# Minibinder variants against ribosomal protein uS17

Target, small ribosomal subunit protein uS17 from Mycoplasma pneumoniae: MKRNQRKVLIGIVKSTKNAKTATVQVESRFKHPLYHKSVVRHKKYQAHNEGEVLAKDGDKVQIVETRPLSATKRFRIAKIIERAK

Starting minibinder, 94 residues: DEEERARYKAERVMRDLENAVENYDFDSDLSDEELYDEVLEMFFDKIEDNIYEMFGLENFELFYESDDEEVRLFLYIAFYMFEEFFKEFLKEFR

The two are predicted to dock like this:
Amino acid sequence: MKRNQRKVLIGIVKSTKNAKTATVQVESRFKHPLYHKSVVRHKKYQAHNEGEVLAKDGDKVQIVETRPLSATKRFRIAKIIERAK
Amino acid sequence: DEEERARYKAERVMRDLENAVENYDFDSDLSDEELYDEVLEMFFDKIEDNIYEMFGLENFELFYESDDEEVRLFLYIAFYMFEEFFKEFLKEFR
């Protein structure tokens, strides 16, 4: 049964123009209940981006759910999986 | 019954979607497929905004894959309503 309530997501950094914050886009795939084909959802998350792990636009990152850091920021950059070229 | 409850919930989500679409400034140069994708993203967001109140669930992915009969009925009905809504939206938009 589920016990871990902390989300871990993988996405692409779309923007870092706000200080200490990265906008990370996470793609999810779902099956359309009528057409039985793939539909894709793109959801953007605000993640804390400060300190030793500093993400940049285009980086592939792992984000982890944290306690709320602001009204909309409930995640932090945990790891840079792949740097943008 | 389960079907009626699911229909009421789907109607609620569709009202939220209708309001969001009415207040959104779509780029008139978008293709039909791009418009579909944008409205679909809004639809997903309105579902997610309501799943805690409607079903007591916080995780959208677990909700969407749930075996609960009322959840399955809700998704079927809501997507049916969404597809009909988009057809009418597209006629008016063009």
């Amino acid at each position: 049964m589920k016990r871990n309530q902390r989300k871990v997501l993988i996405g692409i950094v779309k923007s870092t123009k706000n200080a200490k914050t990265a906008t990370v886009q996470v793609e999810s795939r779902f099956k359309h209940p009528l057409y039985h084909k793939s539909v894709v959802r793109h959801k953007k998350y605000q993640a804390h981006n400060e300190g030793e792990v500093l993400a940049k636009d285009g980086d592939k990152v792992q984000i982890v759910e944290t306690r709320p850091l602001s009204a909309t920021k409930r995640f932090r950059i945990a790891k840079i999986i792949e740097r943008a070229k | 019954d389960e079907e009626e409850r699911a229909r009421y919930k789907a109607e609620r989500v569709m009202r939220d979607l209708e309001n969001a679409v009415e207040n959104y400034d779509f780029d008139s140069d978008l293709s039909d497929e791009e418009l579909y994708d944008e409205v679909l993203e809004m639809f997903f967001d309105k579902i997610e905004d309501n799943i805690y109140e409607m079903f007591g669930l916080e995780n959208f992915e677990l909700f969407y894959e749930s075996d609960d009969e009322e959840v399955r009925l809700f998704l079927y009905i809501a997507f049916y309503m969404f597809e009909e809504f988009f057809k009418e939206f597209l006629k008016e938009f063009r």

The starting site covered target strand residues Phe30 to His32 and Arg41 to Lys43, plus the loop at Pro33 to Tyr35. Binder helix 2 met the basic stretch around target Arg41 with Glu41, Phe44, Asp45 and Glu48. Helix 3 placed Phe60, Glu61 and Tyr64 against target Phe30, while helix 4 covered target His32 to Tyr35 with Tyr76, Phe79, Tyr80 and Glu83.

All structures and binding changes here were computational predictions, not experimental observations. Each candidate was built on, and compared with, the best design so far, called the baseline.

## 1. Glu41Asp/Asp45Glu

With Glu41Asp/Asp45Glu, the modelled interface improved slightly. Both helix 2 mutations preserved charge while changing reach. The shorter Asp41 kept the hydrogen bond to the backbone of target His42 and added one to its side chain, but no longer rested on target Arg41. Glu45 lost the salt bridge that Asp45 had made with that arginine. A better fit to the histidine may have outweighed these losses, though neither mutation was tested alone. Both entered the baseline.

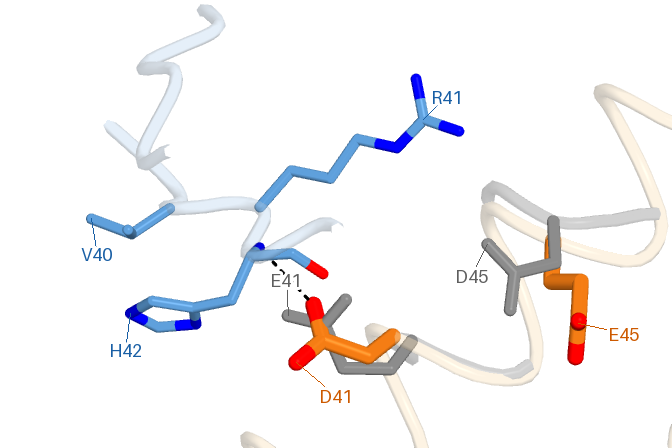
Glu41Asp/Asp45Glu beside target Val40, Arg41 and His42, with old side chains gray, new ones orange and target residues blue. Dashes in these pictures mark polar contacts in a single prediction; the text goes by what most predictions agree on, which may be fewer bonds.

## 2. Tyr76Ile

Tyr76Ile left predicted binding about the same. On helix 4, isoleucine lay against target Leu34 as tyrosine had, and binder Leu75 picked up target Pro33. This contact seemed to need only a nonpolar surface, which either side chain could supply. The baseline kept Tyr76.

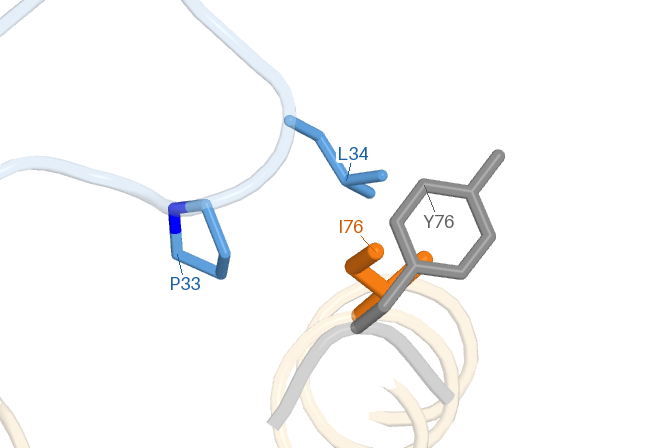
Tyr76Ile beside target Pro33 and Leu34.

## 3. Leu57Tyr/Glu58Asp

Leu57Tyr/Glu58Asp was predicted to improve binding. Both positions sat in the binder loop between helices 2 and 3, and neither touched the target consistently before or after, so the contacts did not explain the gain. A change in the loop's preferred shape was one possibility. The pair was carried forward.

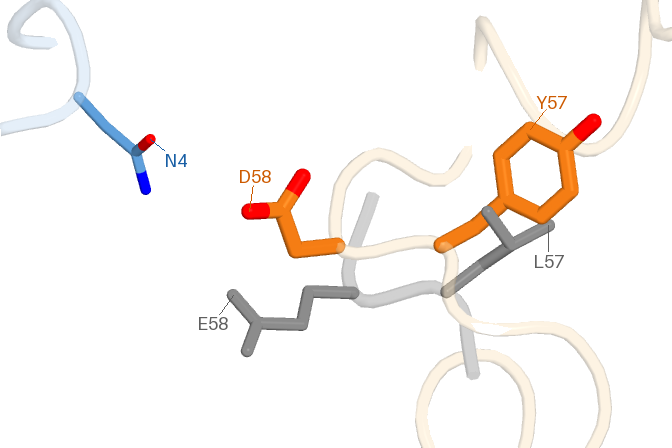
Leu57Tyr/Glu58Asp with target Asn4.

## 4. Glu61Asp

The modelled interface was essentially unchanged in quality by Glu61Asp. The shorter acid on helix 3 still reached target Phe30. Elsewhere, the backbone of binder Gly56 gained a hydrogen bond to target Lys2, while binder Leu40 left target Val39. Either length of acid appeared acceptable, and Glu61 stayed.

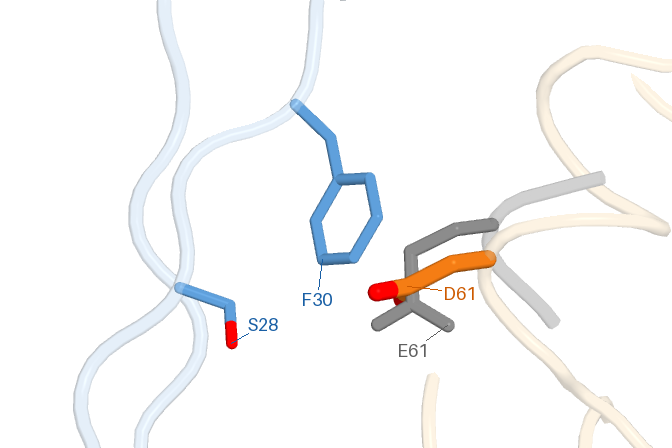
Glu61Asp near target Ser28 and Phe30.

## 5. Tyr64Glu

Tyr64Glu was predicted to impair binding severely. The helix 3 tyrosine had lain across target Phe30 and Lys31 and hydrogen-bonded to the lysine's backbone. Glutamate retained only the contact with target Phe30, which binder Glu61 now lost. New packing by binder Glu48 and Asp58 did not compensate. A flexible, charged side chain was probably a poor substitute for a broad ring bearing a hydroxyl, and the candidate was dropped.

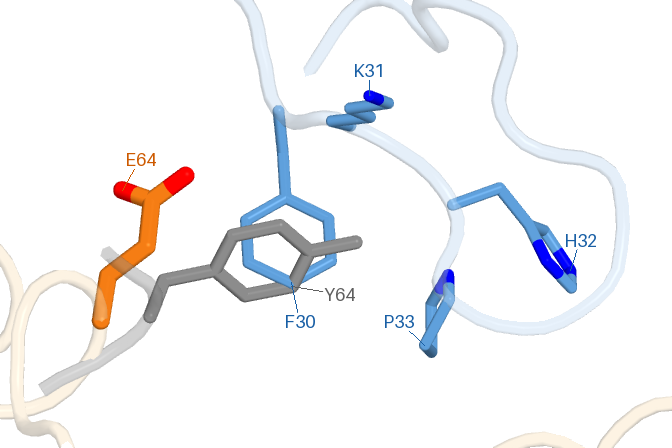
Tyr64Glu against target Phe30, Lys31, His32 and Pro33.

## 6. Asn59Asp

The modelled interface improved with Asn59Asp. This loop asparagine had lacked a stable partner, whereas aspartate formed salt bridges with target Arg3 and Lys7. Its neighbors engaged too: binder Gly56 and Asp58 made backbone-to-backbone hydrogen bonds with target Met1, and binder Tyr57 settled against that methionine. Adding negative charge with little change in shape apparently drew the loop onto the target's basic N-terminus. This candidate became the baseline.

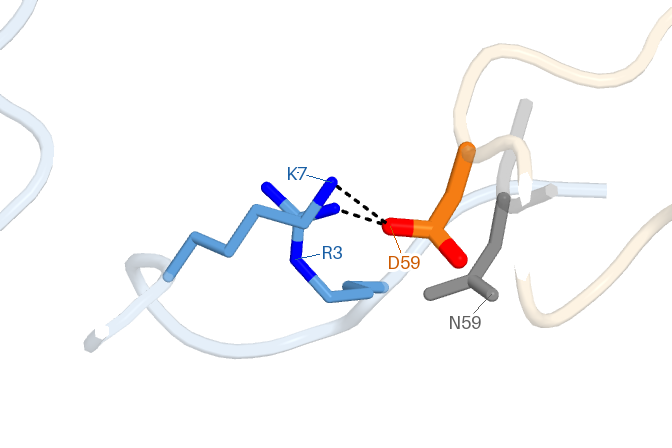
Asn59Asp with target Arg3 and Lys7.

## 7. Gly56Ile

With Gly56Ile, the modelled interface deteriorated sharply. The loop glycine had hydrogen-bonded to the backbone of target Met1, but the mutant could not be placed reliably on the target, leaving its contacts uncertain. Glycine allows backbone angles that a bulky, beta-branched residue disfavors, and the loop may have needed that freedom. Gly56 was retained.

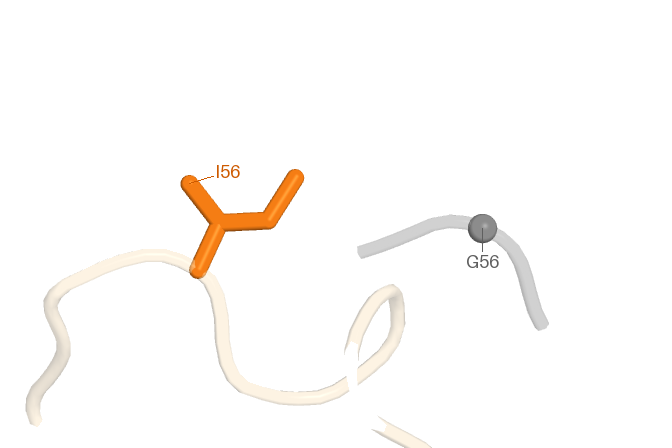
Gly56Ile with the old binder overlaid on the new pose and no target residue near enough to draw.

## 8. Asp58Ile

A large loss of predicted binding followed Asp58Ile. Aspartate had leaned on target Lys2 and bonded through its backbone to target Met1, while isoleucine held no lasting contact. Binder Gly56 and Tyr57 also lost their contacts with target Met1, and binder Asp59 stopped packing against target Arg3. Small additions around binder Phe44 and Tyr64 did not offset this. Aspartate, which was kept, probably supported the loop's shape and suited its positively charged surroundings.

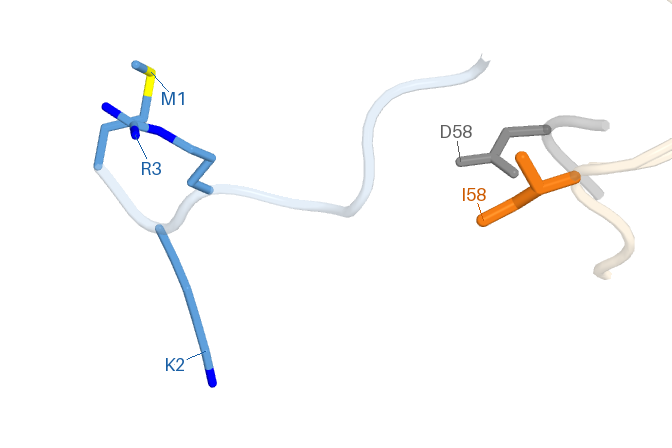
Asp58Ile near target Met1, Lys2 and Arg3.

## 9. Phe44Leu

Phe44Leu was predicted to impair binding. Leucine on helix 2 touched the same target residues, Phe30 and Arg41. Binder Glu61 and Leu62 gained contacts near the target's N-terminus, while binder Glu83 lost its packing against target His32. These shifts offered no clear explanation, but a flat ring may have covered the target's phenyl and guanidinium groups better than the smaller leucine. The baseline was unchanged.

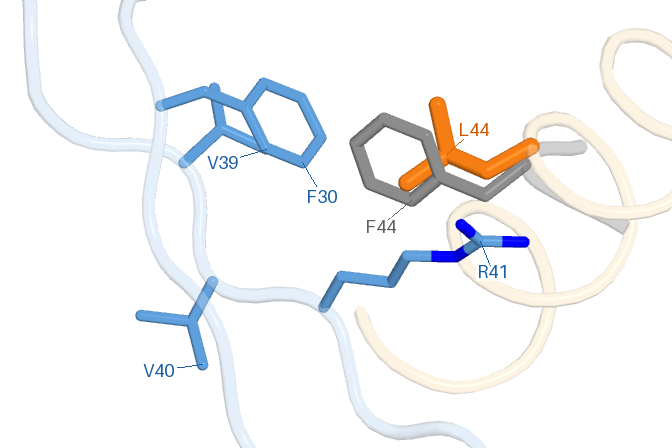
Phe44Leu among target Phe30, Val39, Val40 and Arg41.

## 10. Tyr57Leu/Tyr64Trp

The modelled interface deteriorated greatly under Tyr57Leu/Tyr64Trp. Returned to leucine, binder position 57 lost target Met1, and the flanking backbone hydrogen bonds to that residue disappeared. Trp64 kept its contact with target Phe30 and the bond to target Lys31, but its packing moved from that lysine to target Pro33. Release of the loop, a poorer fit of the larger ring, or both could have been responsible. Neither mutation was adopted.

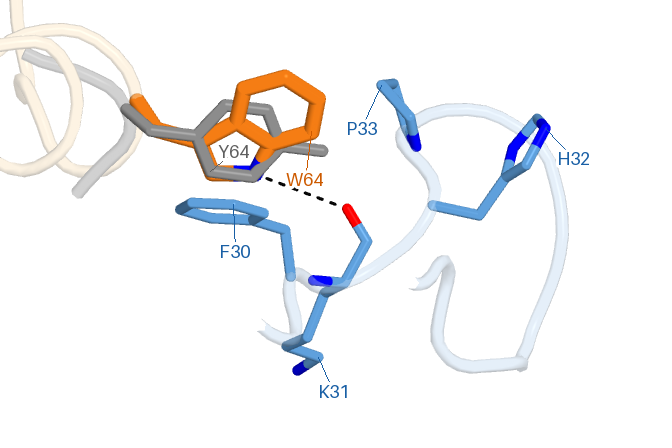
Tyr64Trp against target Phe30, Lys31, His32 and Pro33.

## 11. Asp41Leu/Tyr57Glu

Asp41Leu/Tyr57Glu was predicted to impair binding heavily. Leu41 rested on target Arg41 and His42, but its nonpolar side chain could not replace the hydrogen bond to the histidine's backbone. Glu57 exchanged packing on target Met1 for a bond to its backbone. Meanwhile binder Gly56 and Asp58 lost their bonds there, and binder Asp59 lost its salt bridge to target Lys7. With both helix 2 and the loop disturbed, the cost could not be assigned to one mutation. The pair was discarded.

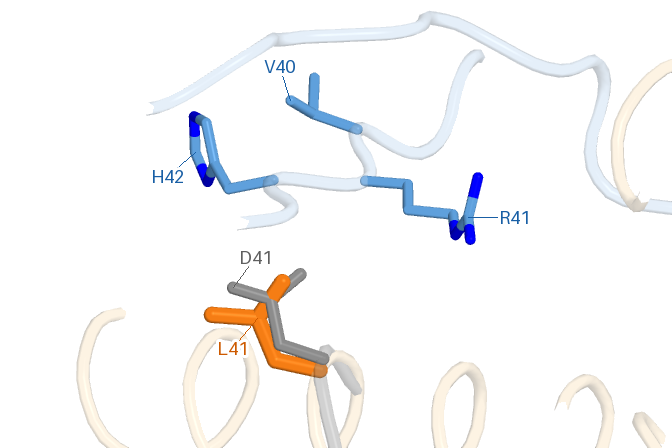
Asp41Leu beside target Val40, Arg41 and His42.

## 12. Asp37Gln

Asp37Gln was predicted to improve binding. Aspartate at this helix 2 position had made no persistent contact. Glutamine hydrogen-bonded to the backbone of target Val40 and lay against target His42, while binder Asp41 regained its bond to that histidine's side chain. The longer, neutral amide, able to both donate and accept hydrogen bonds, probably suited the exposed strand backbone better. Gln37 joined the baseline.

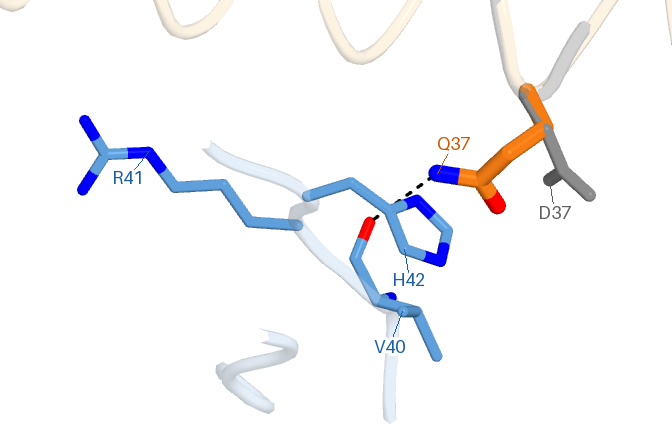
Asp37Gln beside target Val40, Arg41 and His42.

## 13. Phe44Leu/Tyr80Ile

With Phe44Leu/Tyr80Ile, the modelled interface deteriorated. Leu44 still met target Arg41, Ile80 on helix 4 still met target Leu34, and further contacts appeared elsewhere, so the contacts did not account for the decline. Reduced aromatic surface was a plausible cause. Because Phe44Leu had already been unfavorable alone, the effect of Tyr80Ile remained unclear. Both aromatic residues stayed.

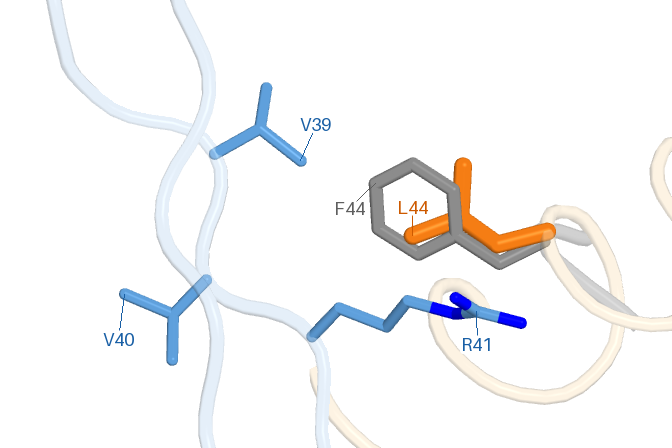
Phe44Leu near target Val39, Val40 and Arg41.

## 14. Asp58Phe/Phe79Asn

Predicted binding was greatly impaired by Asp58Phe/Phe79Asn. Phe58 lost hold of target Met1 and Lys2, binder Tyr57 left target Met1, and binder Asp59 lost target Lys7, resembling the loop's response to Asp58Ile. On helix 4, Asn79 gained a hydrogen bond to target His32 but gave up target Pro33. Binder Tyr64 also lost its bond to target Lys31. A hydrophobic residue at 58 again seemed to unsettle the loop, although Asn79 may have contributed. The candidate was set aside.

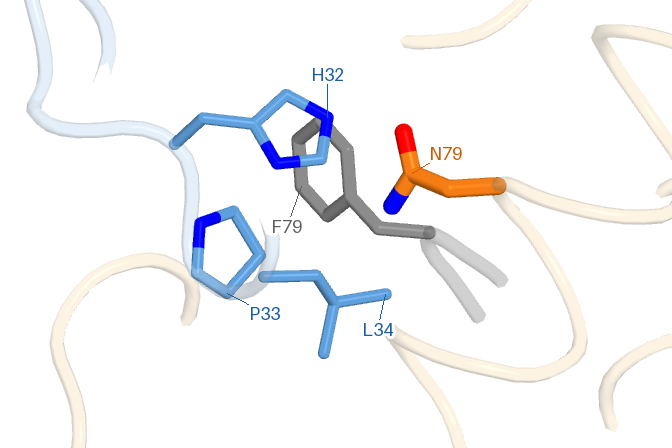
Phe79Asn with target His32, Pro33 and Leu34.

## 15. Asp41Asn/Tyr80Ile

Asp41Asn/Tyr80Ile made the modelled interface deteriorate. Asn41 kept the bond to the backbone of target His42 but lost the one to its side chain. Ile80 remained on target Leu34, while binder Glu83 parted from target Tyr35, and new contacts from binder Tyr52 and Asp58 did not make up the difference. The histidine may have preferred a charged acceptor, but Tyr80Ile could equally have caused the decline. The baseline stood.

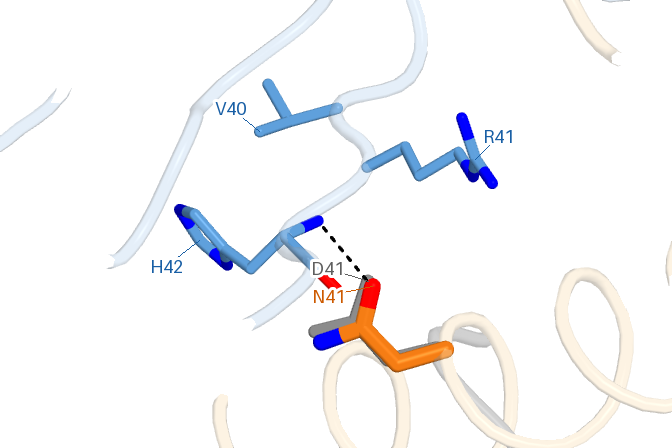
Asp41Asn beside target Val40, Arg41 and His42.

## Final design

The best design was candidate 12, carrying Asp37Gln/Glu41Asp/Asp45Glu/Leu57Tyr/Glu58Asp/Asn59Asp. Its interface was modelled with confidence, and its predicted binding was far better than that of the start.

Final sequence: DEEERARYKAERVMRDLENAVENYDFDSDLSDEELYQEVLDMFFEKIEDNIYEMFGYDDFELFYESDDEEVRLFLYIAFYMFEEFFKEFLKEFR

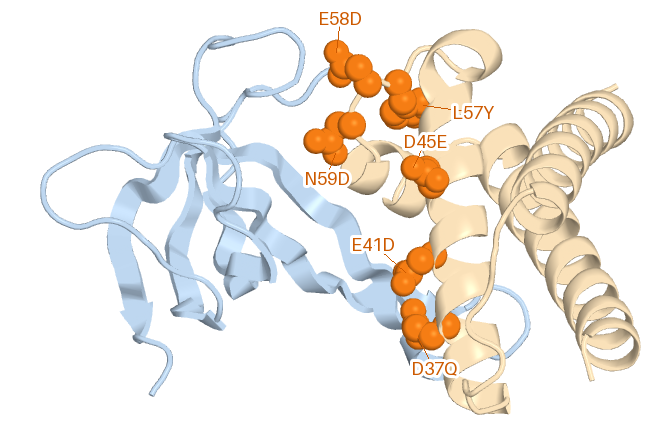
The final complex, with the target pale blue, the binder pale orange and side chains that differ from the start as orange spheres.

## What the target wants from a binder

Along target Val40 to Lys43, the predictions favored polar side chains with suitable reach: binder Gln37 and Asp41 for hydrogen bonds to the strand, and Glu48 for salt bridges. Aromatic residues were preferred at binder Phe44, against target Arg41, and binder Tyr64, against target Phe30 and Lys31. Binder Tyr76, Phe79, Tyr80 and Glu83 covered target His32 to Tyr35. Isoleucine served about as well at 76, while the needs of the other three were not isolated.

At the target's basic N-terminus, the predictions favored an acidic binder loop, with Gly56 and Asp58 pairing with the backbone, Tyr57 covering target Met1, and Asp59 bridging to target Arg3 and Lys7. They argued against isoleucine at binder position 56, hydrophobic residues at 58, leucine at 44 and glutamate at 64. Replacing binder Asp41, Tyr57, Phe79 or Tyr80 also looked risky, though that evidence came only from paired mutations.